Engineer: The target is a PH domain-containing protein from Paraflavitalea, possibly shown as just one domain of it. The binder is a 63-residue minibinder.
Target sequence: MSEQDNIFLVQQQLSAEFNIRPVSRYEEWMQELAAAINQLIQTDFNGLVNLLYRLDVSEARLKQVLTQEAGTNAGELIAGLMVERQLEKINTRNLFKAPNDIPDDEKW
Starting binder sequence: SMSSFDFLMDLIKDALEKYKGSGISEDEVEEFMEELKGMSPTDQFKAVMAFIEKIKEAAEKNQ

The predicted pose of the binder on its target:
Amino acid sequence: MSEQDNIFLVQQQLSAEFNIRPVSRYEEWMQELAAAINQLIQTDFNGLVNLLYRLDVSEARLKQVLTQEAGTNAGELIAGLMVERQLEKINTRNLFKAPNDIPDDEKW
Amino acid sequence: SMSSFDFLMDLIKDALEKYKGSGISEDEVEEFMEELKGMSPTDQFKAVMAFIEKIKEAAEKNQ
């Protein structure tokens, strides 16, 4: 899968989690994701923490980013971490997927 | 699973270790932690992030 296909898949997955539209412009979508996370902070912070566990976002990395970037919009920081983690999962799955084509340098 | 409160306490601990030069006293930290107990989880998060920013800024001024 191309990197653009992977990004689109992450947009679909996270858009479903937050009930937002997967728009074609990534920066606009990231702003909507960050806003949805900020709203979740305001309405159900415990739910956000549980979601981060379900999405397998690294607790250590989350603490590091929030500490180093204290004063920055928390929704933006957390959105970046969610996207980063979902891309890692897709890339790991692609590395273990059996190839459909055999490389040219393999013996017959 | 870790509660949101436990997560926030760990976040304060990590910030104090990262920004050791802040000059924030143990008494000040204990007073802040007591204030958190009366807050909702959302208000706790907001207060913790503001406290960490204070710790970071104080450490940077003490350089």
How does the starting design sit?

Analyst: In the model, the binder's first and third helices lie against the target, while its second helix stays away from it. Near the binder's N-terminus, Met2 rests on target Tyr53 and Glu59, and Phe7 fills a patch made by target Glu59, Leu62, Lys63 and Leu66. Binder Asp10 and Asp14 both pair with the positive charge of target Lys63. On the third helix, Pro41, Thr42 and Phe45 meet the target around Ile41 to Asn46, and Met49, Ile52 and Lys56 reach its Leu66 to Ala70 stretch. All of this, poses and verdicts alike, comes from structure prediction; nothing here has been measured, and real binding remains unknown.

Engineer: The first step makes three swaps: p.Met2Trp in the N-terminal loop, p.Val29Thr on the second helix and p.Ile52Val on the third. What happens?

Analyst: The trio is predicted to bind better than the starting design, so it becomes the parent sequence. Trp2 keeps Met2's contacts with target Tyr53 and Glu59 and adds Val49. Thr29 touches nothing on the target, as Val29 did before it, and Val52 sits more lightly on Thr67 and Ala70 than Ile52 did. The broad aromatic ring of Trp2 is the most visible gain, though the three swaps are not separated.

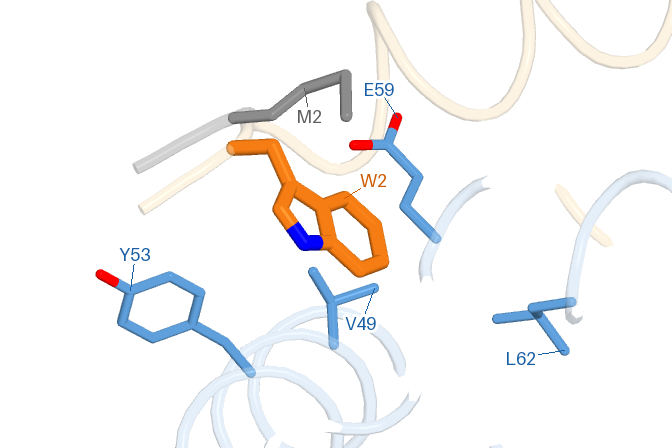
Close-up of p.Met2Trp, with the old side chain in gray, the new one in orange and target residues Val49, Tyr53, Glu59 and Leu62 in blue. Each close-up shows one of several predicted models, with close polar atoms joined by dashes; a bond that most other predictions lack is treated as absent in the text.

Engineer: Next is a single swap on the first helix, p.Met9Leu. Does it matter?

Analyst: It is predicted to be harmless, with no real change in binding, and the parent sequence stays as it is. Neither Met9 nor Leu9 has a lasting contact with the target. Trading one greasy side chain for another of similar size, away from the interface, plausibly changes little.

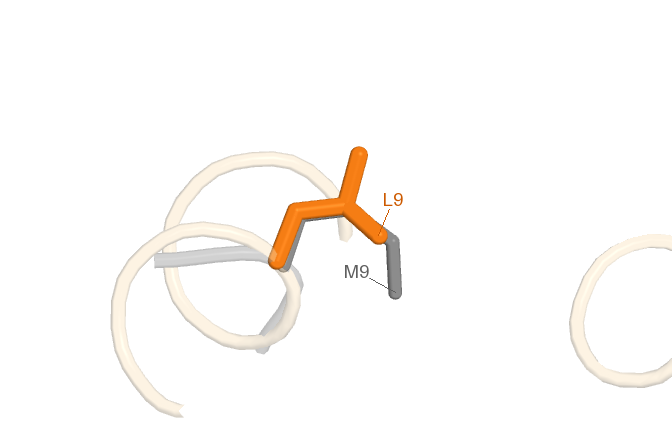
Close-up of p.Met9Leu, where no target residue is close enough to be drawn.

Engineer: Now two swaps together: p.Asp14Phe on the first helix, near target Lys63, and p.Pro41Lys at the start of the third. How does the pair fare?

Analyst: Much worse binding is predicted, and the pair is dropped. Phe14 actually gains contact, lying against target Lys63, Gln64 and Thr67, where Asp14 made only light contact in the parent sequence. Lys41, however, loses Pro41's packing on target Phe45 and Asn46. That lost contact may be part of the cost, but the step cannot say which swap does the damage.

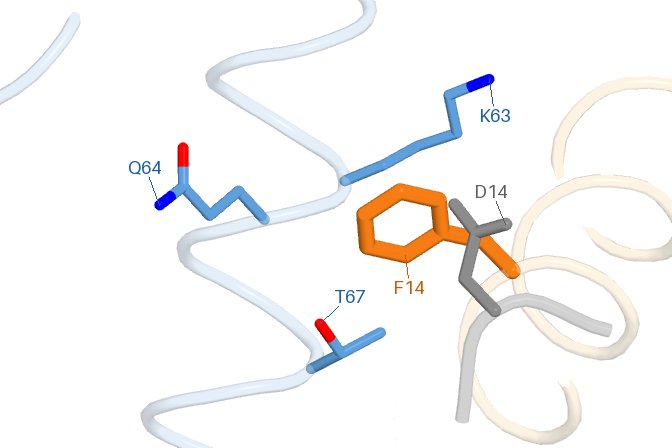
Close-up of p.Asp14Phe with target residues Lys63, Gln64 and Thr67.

Engineer: The following step combines p.Ser1Ile at the N-terminus with p.Lys18Ser near the end of the first helix. Better or worse?

Analyst: This one is predicted to bind worse, so neither swap is kept. Ile1 finds target Tyr53, which Ser1 does not reach. At the other end, Lys18 packs on target Thr67 and Gln68, while Ser18 only grazes Thr67. Serine is much shorter than lysine, so the lost reach may outweigh the new contact at position 1.

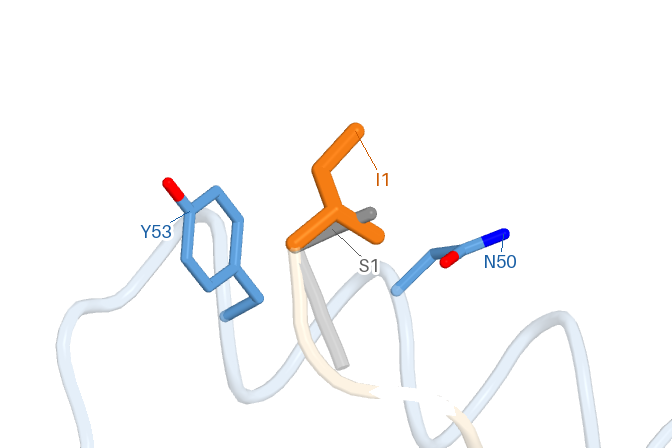
Close-up of p.Ser1Ile with target residues Asn50 and Tyr53.

Engineer: On the third helix, two neighbors change at once: p.Val52Leu and p.Glu53Asp. Both are modest changes. Are they tolerated?

Analyst: No, the pair is predicted to be very harmful, and the parent sequence stands. Leu52 makes contact as light as Val52's. Asp53 has only a weak hold on target Ala70 and Gly71, where Glu53 packs firmly, and binder Met49 also loses target Leu66. Weaker packing around Ala70 is a plausible cause, though the two swaps remain entangled.

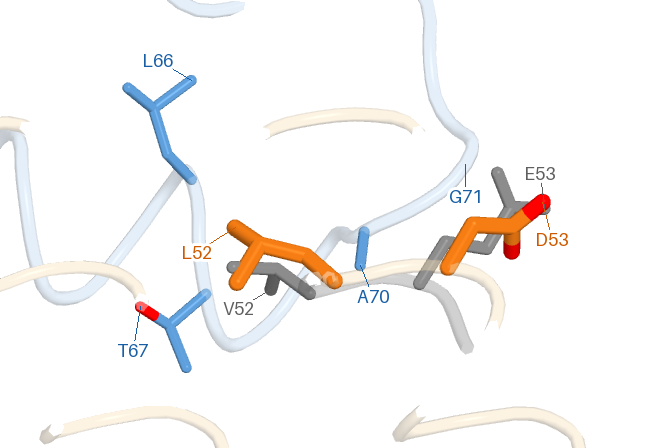
Close-up of p.Val52Leu and p.Glu53Asp with target residues Leu66, Thr67, Ala70 and Gly71.

Engineer: Then comes p.Phe7Trp, in the patch around target Leu62, together with p.Thr42Gly on the third helix. What do the predictions say?

Analyst: Predicted binding is about the same, and the parent sequence is unchanged. Trp7 covers the same four target residues as Phe7 and adds a hydrogen bond to Glu59. Gly42 has no side chain, so it gives up Thr42's hydrogen bonds to the target backbone at Ile41 and Gln42. The gain and the loss may roughly cancel.

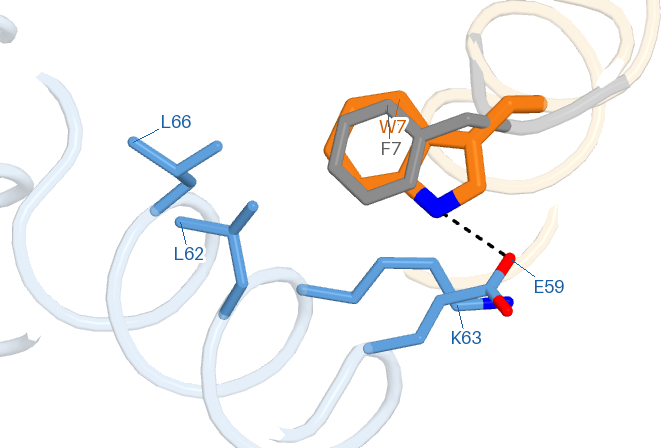
Close-up of p.Phe7Trp with target residues Glu59, Leu62, Lys63 and Leu66.

Engineer: p.Phe7Trp returns, now with p.Asp14Asn on the same helix and p.Lys56Arg on the third. Does the new company change the result?

Analyst: It does: this trio is predicted to bind much worse and is not carried forward. Trp7 still packs well and even reaches target Phe45, and Asn14 touches as lightly as Asp14 did. The visible losses lie elsewhere. Arg56 bonds to the target backbone at Ala70 instead of Gln68, and binder Tyr19 loses its hydrogen bond to the backbone of Thr67. Disturbed polar contacts at this end may contribute, but no single swap can be blamed.

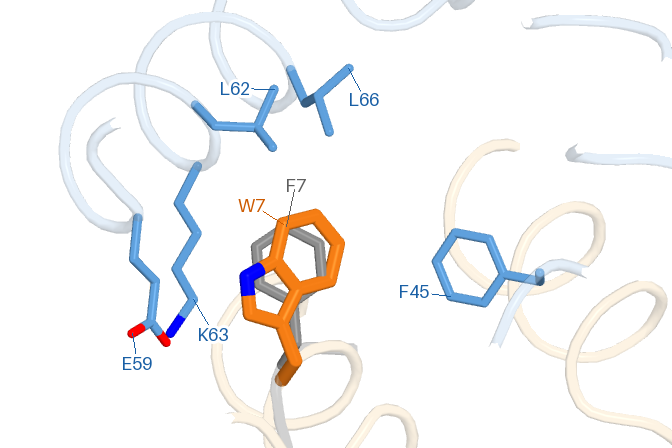
Close-up of p.Phe7Trp with target residues Phe45, Glu59, Leu62, Lys63 and Leu66.

Engineer: The next pair puts positive charge at two places: p.Ala15Lys on the first helix, which lies close to target Thr67, and p.Pro41Arg on the third. Is there room for them?

Analyst: Apparently not. The pair is predicted to be very harmful, and the model no longer settles on a placement it trusts, so there are no new contacts to compare. In the parent sequence, Ala15 just brushes target Thr67 and Pro41 packs on Phe45 and Asn46. Two long, charged side chains may crowd these close-fitting spots, although their effects are not separated.

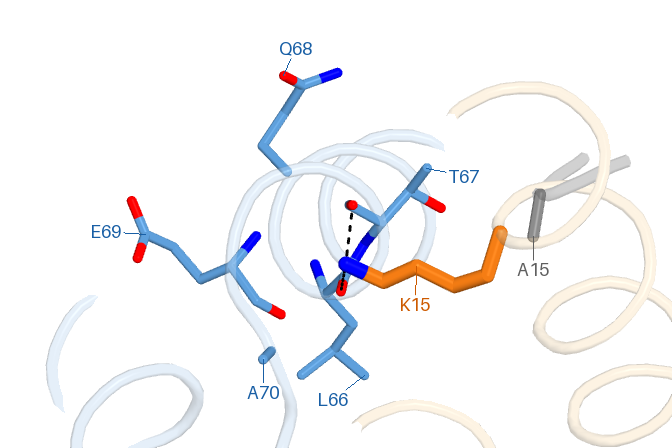
Close-up of p.Ala15Lys with target residues Leu66, Thr67, Gln68, Glu69 and Ala70.

Engineer: This step takes charge away from the third helix: p.Lys46Ile and p.Glu53Val. Is either charge needed?

Analyst: The pair is predicted to be harmless, leaving binding about level, and the parent sequence stays. Ile46 loses Lys46's hydrogen bond to target Gln42 and keeps only slight contact there. Val53 lets go of target Gly71 but still packs on Ala70. Keeping that greasy contact may be enough at position 53, where the charge itself looks dispensable.

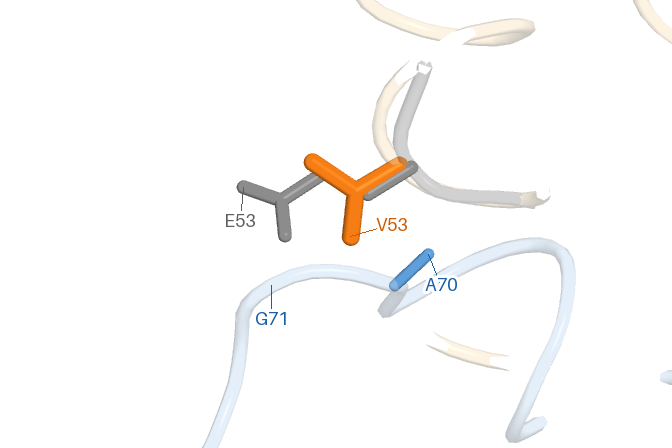
Close-up of p.Glu53Val with target residues Ala70 and Gly71.

Engineer: Three swaps now: p.Leu11Val on the first helix, with p.Met49Gly and p.Lys56Asp on the third. What becomes of the interface?

Analyst: It falls apart in the model. Binding is predicted to be much worse, no trustworthy placement remains, and the parent sequence is kept. Before the change, Leu11 packs on target Lys63 and Leu66, Met49 also covers Leu66, and Lys56 bonds to the backbone of Gln68. Two of the swaps trim greasy bulk beside Leu66 and the third reverses a charge. Together that is probably too much to lose, with the shares unknown.

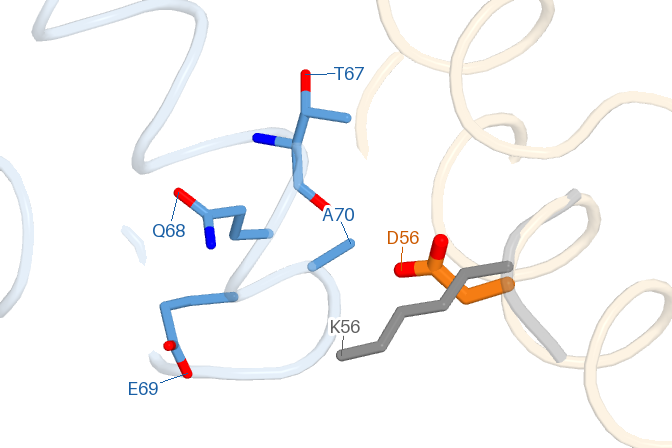
Close-up of p.Lys56Asp, laid onto the earlier design's pose, with target residues Thr67, Gln68, Glu69 and Ala70.

Engineer: A small, single swap follows at the start of the third helix: p.Thr42Ser, which removes one methyl group and keeps the hydroxyl. Does that register?

Analyst: Yes, it is predicted to be helpful, and the design with Ser42 becomes the parent sequence. Ser42 keeps both hydrogen bonds to the target backbone, at Ile41 and Gln42, and still packs on Gln42. It gives up Thr42's packing on Ile41. The contacts therefore show what is preserved but do not explain the gain.

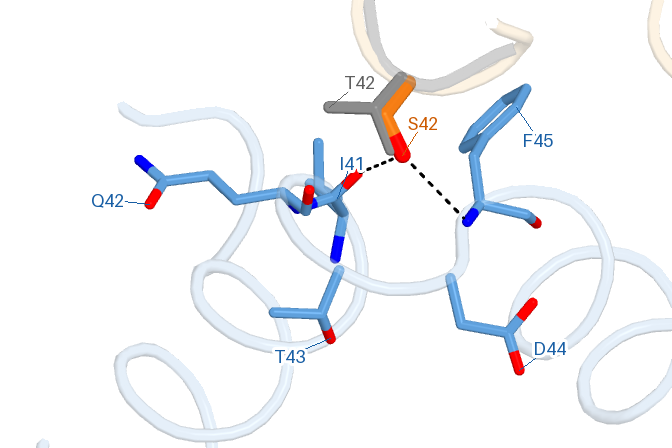
Close-up of p.Thr42Ser with target residues Ile41, Gln42, Thr43, Asp44 and Phe45.

Engineer: Back to position 7, alone this time, with p.Phe7Tyr. It only adds a hydroxyl. Does the patch accept it?

Analyst: It is predicted to bind much worse, so Phe7 stays in the parent sequence. Tyr7 still packs on target Glu59, Leu62 and Lys63 and gains a hydrogen bond to the backbone of Lys63. In exchange it loses Leu66, and binder Asp10 no longer packs on Lys63. The likely problem is a polar hydroxyl placed in a largely greasy patch, which the new hydrogen bond does not repay.

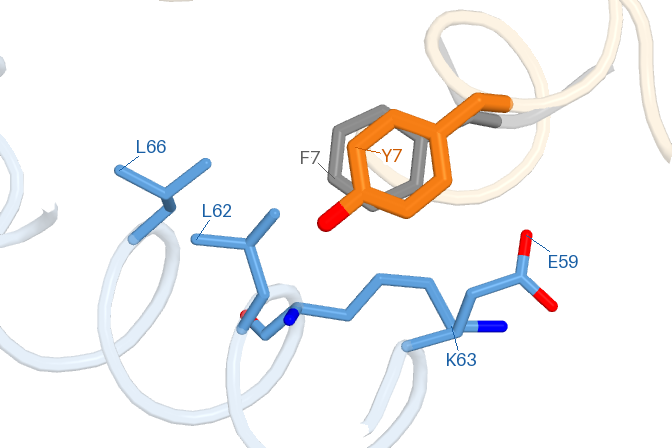
Close-up of p.Phe7Tyr with target residues Glu59, Leu62, Lys63 and Leu66.

Engineer: Position 18 also gets a solo test, with p.Lys18Tyr. Is the lysine's charge important there?

Analyst: It seems not to be. The swap is predicted to be harmless, with binding roughly unchanged, and the parent sequence keeps Lys18. Tyr18 packs on target Gln68 just as Lys18 does, while binder Met49 loses its contact with Ala70. Either side chain is long enough to cover Gln68, which may be what counts.

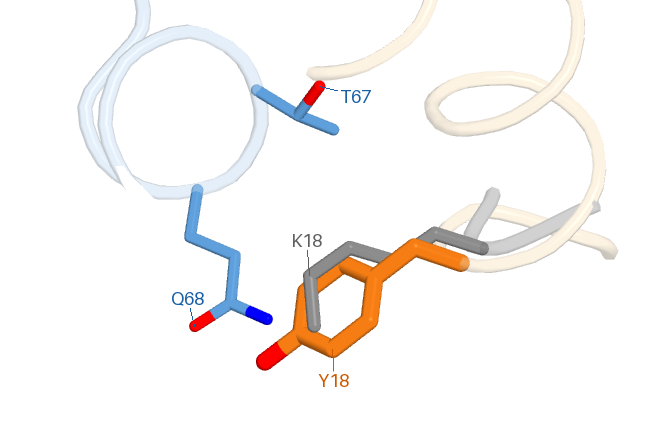
Close-up of p.Lys18Tyr with target residues Thr67 and Gln68.

Engineer: Next, p.Asp10Tyr is paired with p.Lys18Glu, both on the first helix. Asp10 faces target Lys63 but also sits near Glu59. What does removing it do?

Analyst: The pair is predicted to be very harmful; the model loses any confident placement, and the parent sequence stands. Asp10 forms a salt bridge with target Lys63, despite the like charge of nearby Glu59, and Lys18 covers Gln68. Tyrosine cannot supply the negative charge that Lys63 is paired with, which is a reasonable suspect. Still, Glu18 changes at the same time.

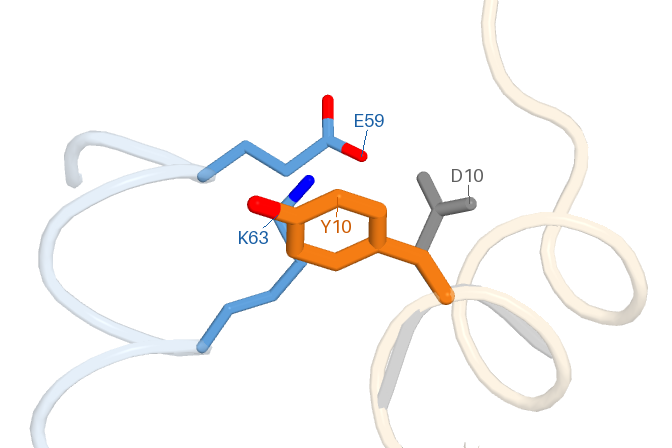
Close-up of p.Asp10Tyr, laid onto the earlier design's pose, with target residues Glu59 and Lys63.

Engineer: Two positions on the first helix change together: p.Phe7Leu, which is smaller, and p.Asp14Ile, which trades charge for grease. Where does that lead?

Analyst: The pair is predicted to bind better, and it is carried into the parent sequence. Leu7 packs on target Leu62 and Lys63 only, fewer residues than Phe7 covers. Ile14 packs properly on Lys63 and Thr67, where Asp14 barely reached them. Binder Trp2 also gains target Tyr53 and Val57, and Leu11 gains Thr67. A smaller residue at 7 may leave Trp2 more room, but the two swaps share the credit.

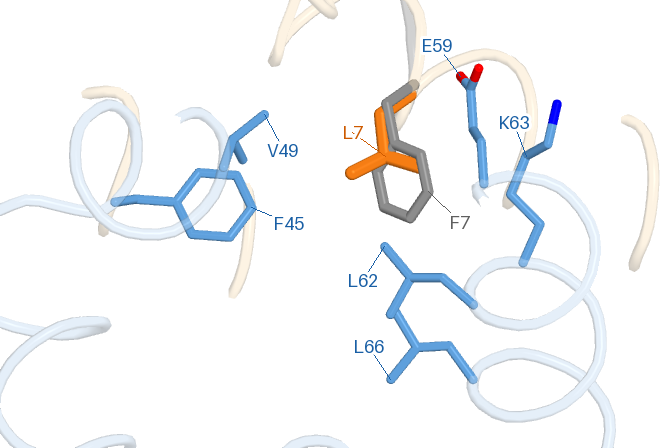
Close-up of p.Phe7Leu with target residues Phe45, Val49, Glu59, Leu62, Lys63 and Leu66.

Engineer: Now three swaps touch that same region: p.Trp2Phe, p.Leu7Phe and p.Ile14Glu. Does the interface hold?

Analyst: It holds, but binding is predicted to be worse, so the parent sequence is unchanged. Trp2 spreads over seven target residues, from Val49 to Leu62, and Phe2 keeps only Val49 and Glu59. Phe7 regains Glu59 and Leu66, while Glu14 keeps Lys63 and loses Thr67. The smaller ring at position 2 gives up the most surface, a likely but unisolated cause.

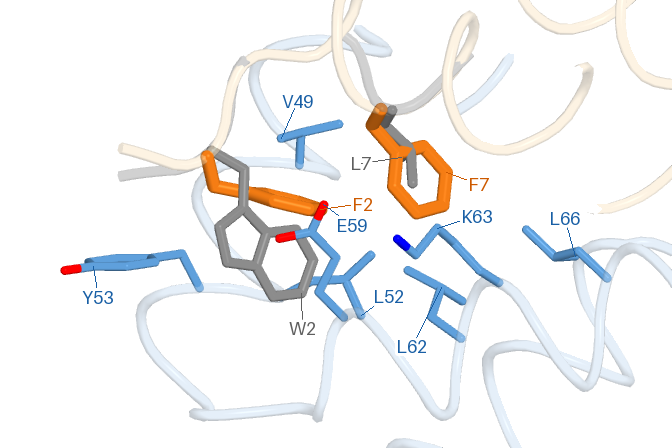
Close-up of p.Trp2Phe and p.Leu7Phe with target residues Val49, Leu52, Tyr53, Glu59, Leu62, Lys63 and Leu66.

Engineer: Toward the end of the first helix, p.Ala15His comes with p.Tyr19Ser just beyond it. Can histidine make up for the lost tyrosine?

Analyst: The predictions say no: binding is much worse, and both swaps are dropped. His15 does pack on target Thr67, but Ser19 loses Tyr19's hydrogen bond to that residue's backbone. Binder Leu11, Lys18 and Phe45 also lose contacts, with target Thr67, Gln68 and Ala74 respectively. Serine is probably too short to replace tyrosine here, though the bulkier His15 may add to the harm.

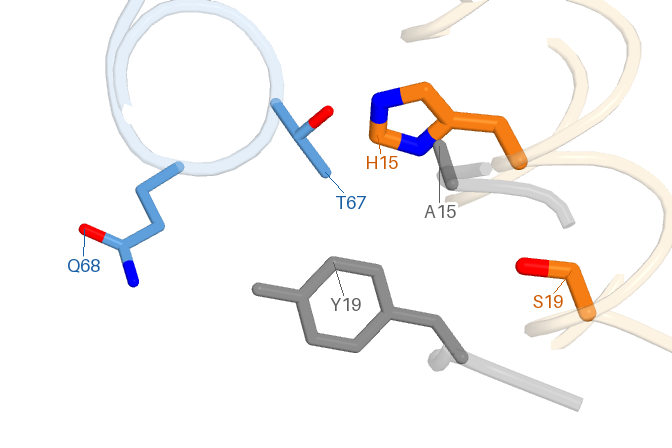
Close-up of p.Ala15His and p.Tyr19Ser with target residues Thr67 and Gln68.

Engineer: p.Asp10Tyr comes back, this time by itself. Does it behave differently without the change at position 18?

Analyst: No, it is again predicted to be very harmful, with no placement the model trusts, and the parent sequence stays. This settles a doubt from the earlier pair: the swap at position 10 is enough to ruin the predicted complex. Losing the negative charge opposite target Lys63 is the simplest explanation.

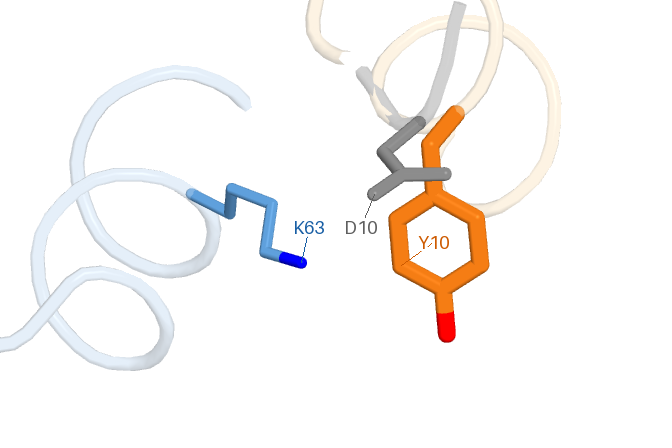
Close-up of p.Asp10Tyr, laid onto the earlier design's pose, with target residue Lys63.

Engineer: Which design ends up on top, then?

Analyst: The best is the parent sequence as it now stands, with Trp2, Leu7, Ile14, Thr29, Ser42 and Val52. It is predicted to bind far better than the starting design, and its modelled interface is confident.
Final binder sequence: SWSSFDLLMDLIKIALEKYKGSGISEDETEEFMEELKGMSPSDQFKAVMAFVEKIKEAAEKNQ

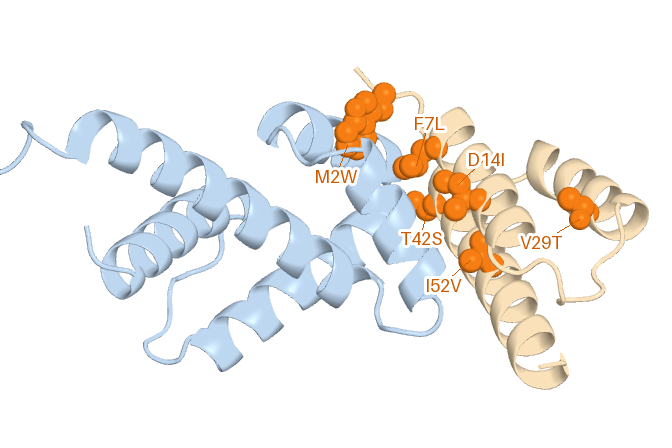
The whole final complex, with the target in pale blue, the binder in pale orange and the side chains that differ from the start shown as orange spheres.

Engineer: What does this target want from a binder?

Analyst: The predictions favor a greasy first helix built around one well-placed charge. Position 10 should stay aspartate, facing target Lys63; tyrosine fails there even alone. Position 2 suits a broad tryptophan over Tyr53 and its neighbors. Position 7 wants a nonpolar side chain: leucine does well alongside Ile14, and tyrosine alone is harmful. Isoleucine at 14 is favored in that same pairing, so its own share is unproven.

Engineer: And the rest of the surface?

Analyst: Position 42 favors serine, small and able to bond to the target backbone. Position 18 needs reach more than charge, since lysine and tyrosine do equally well. Position 53 seems to need packing on Ala70, which glutamate and valine both provide. It looks wise to keep Leu11, Pro41, Met49 and Lys56, and to keep Ala15 small and Tyr19 intact, because every change tried at these positions sits in a losing combination. That evidence is weaker, as none of those swaps is tested alone. The main things to avoid are losing the charge at 10, adding a hydroxyl at 7 and placing long charged side chains at 15 or 41.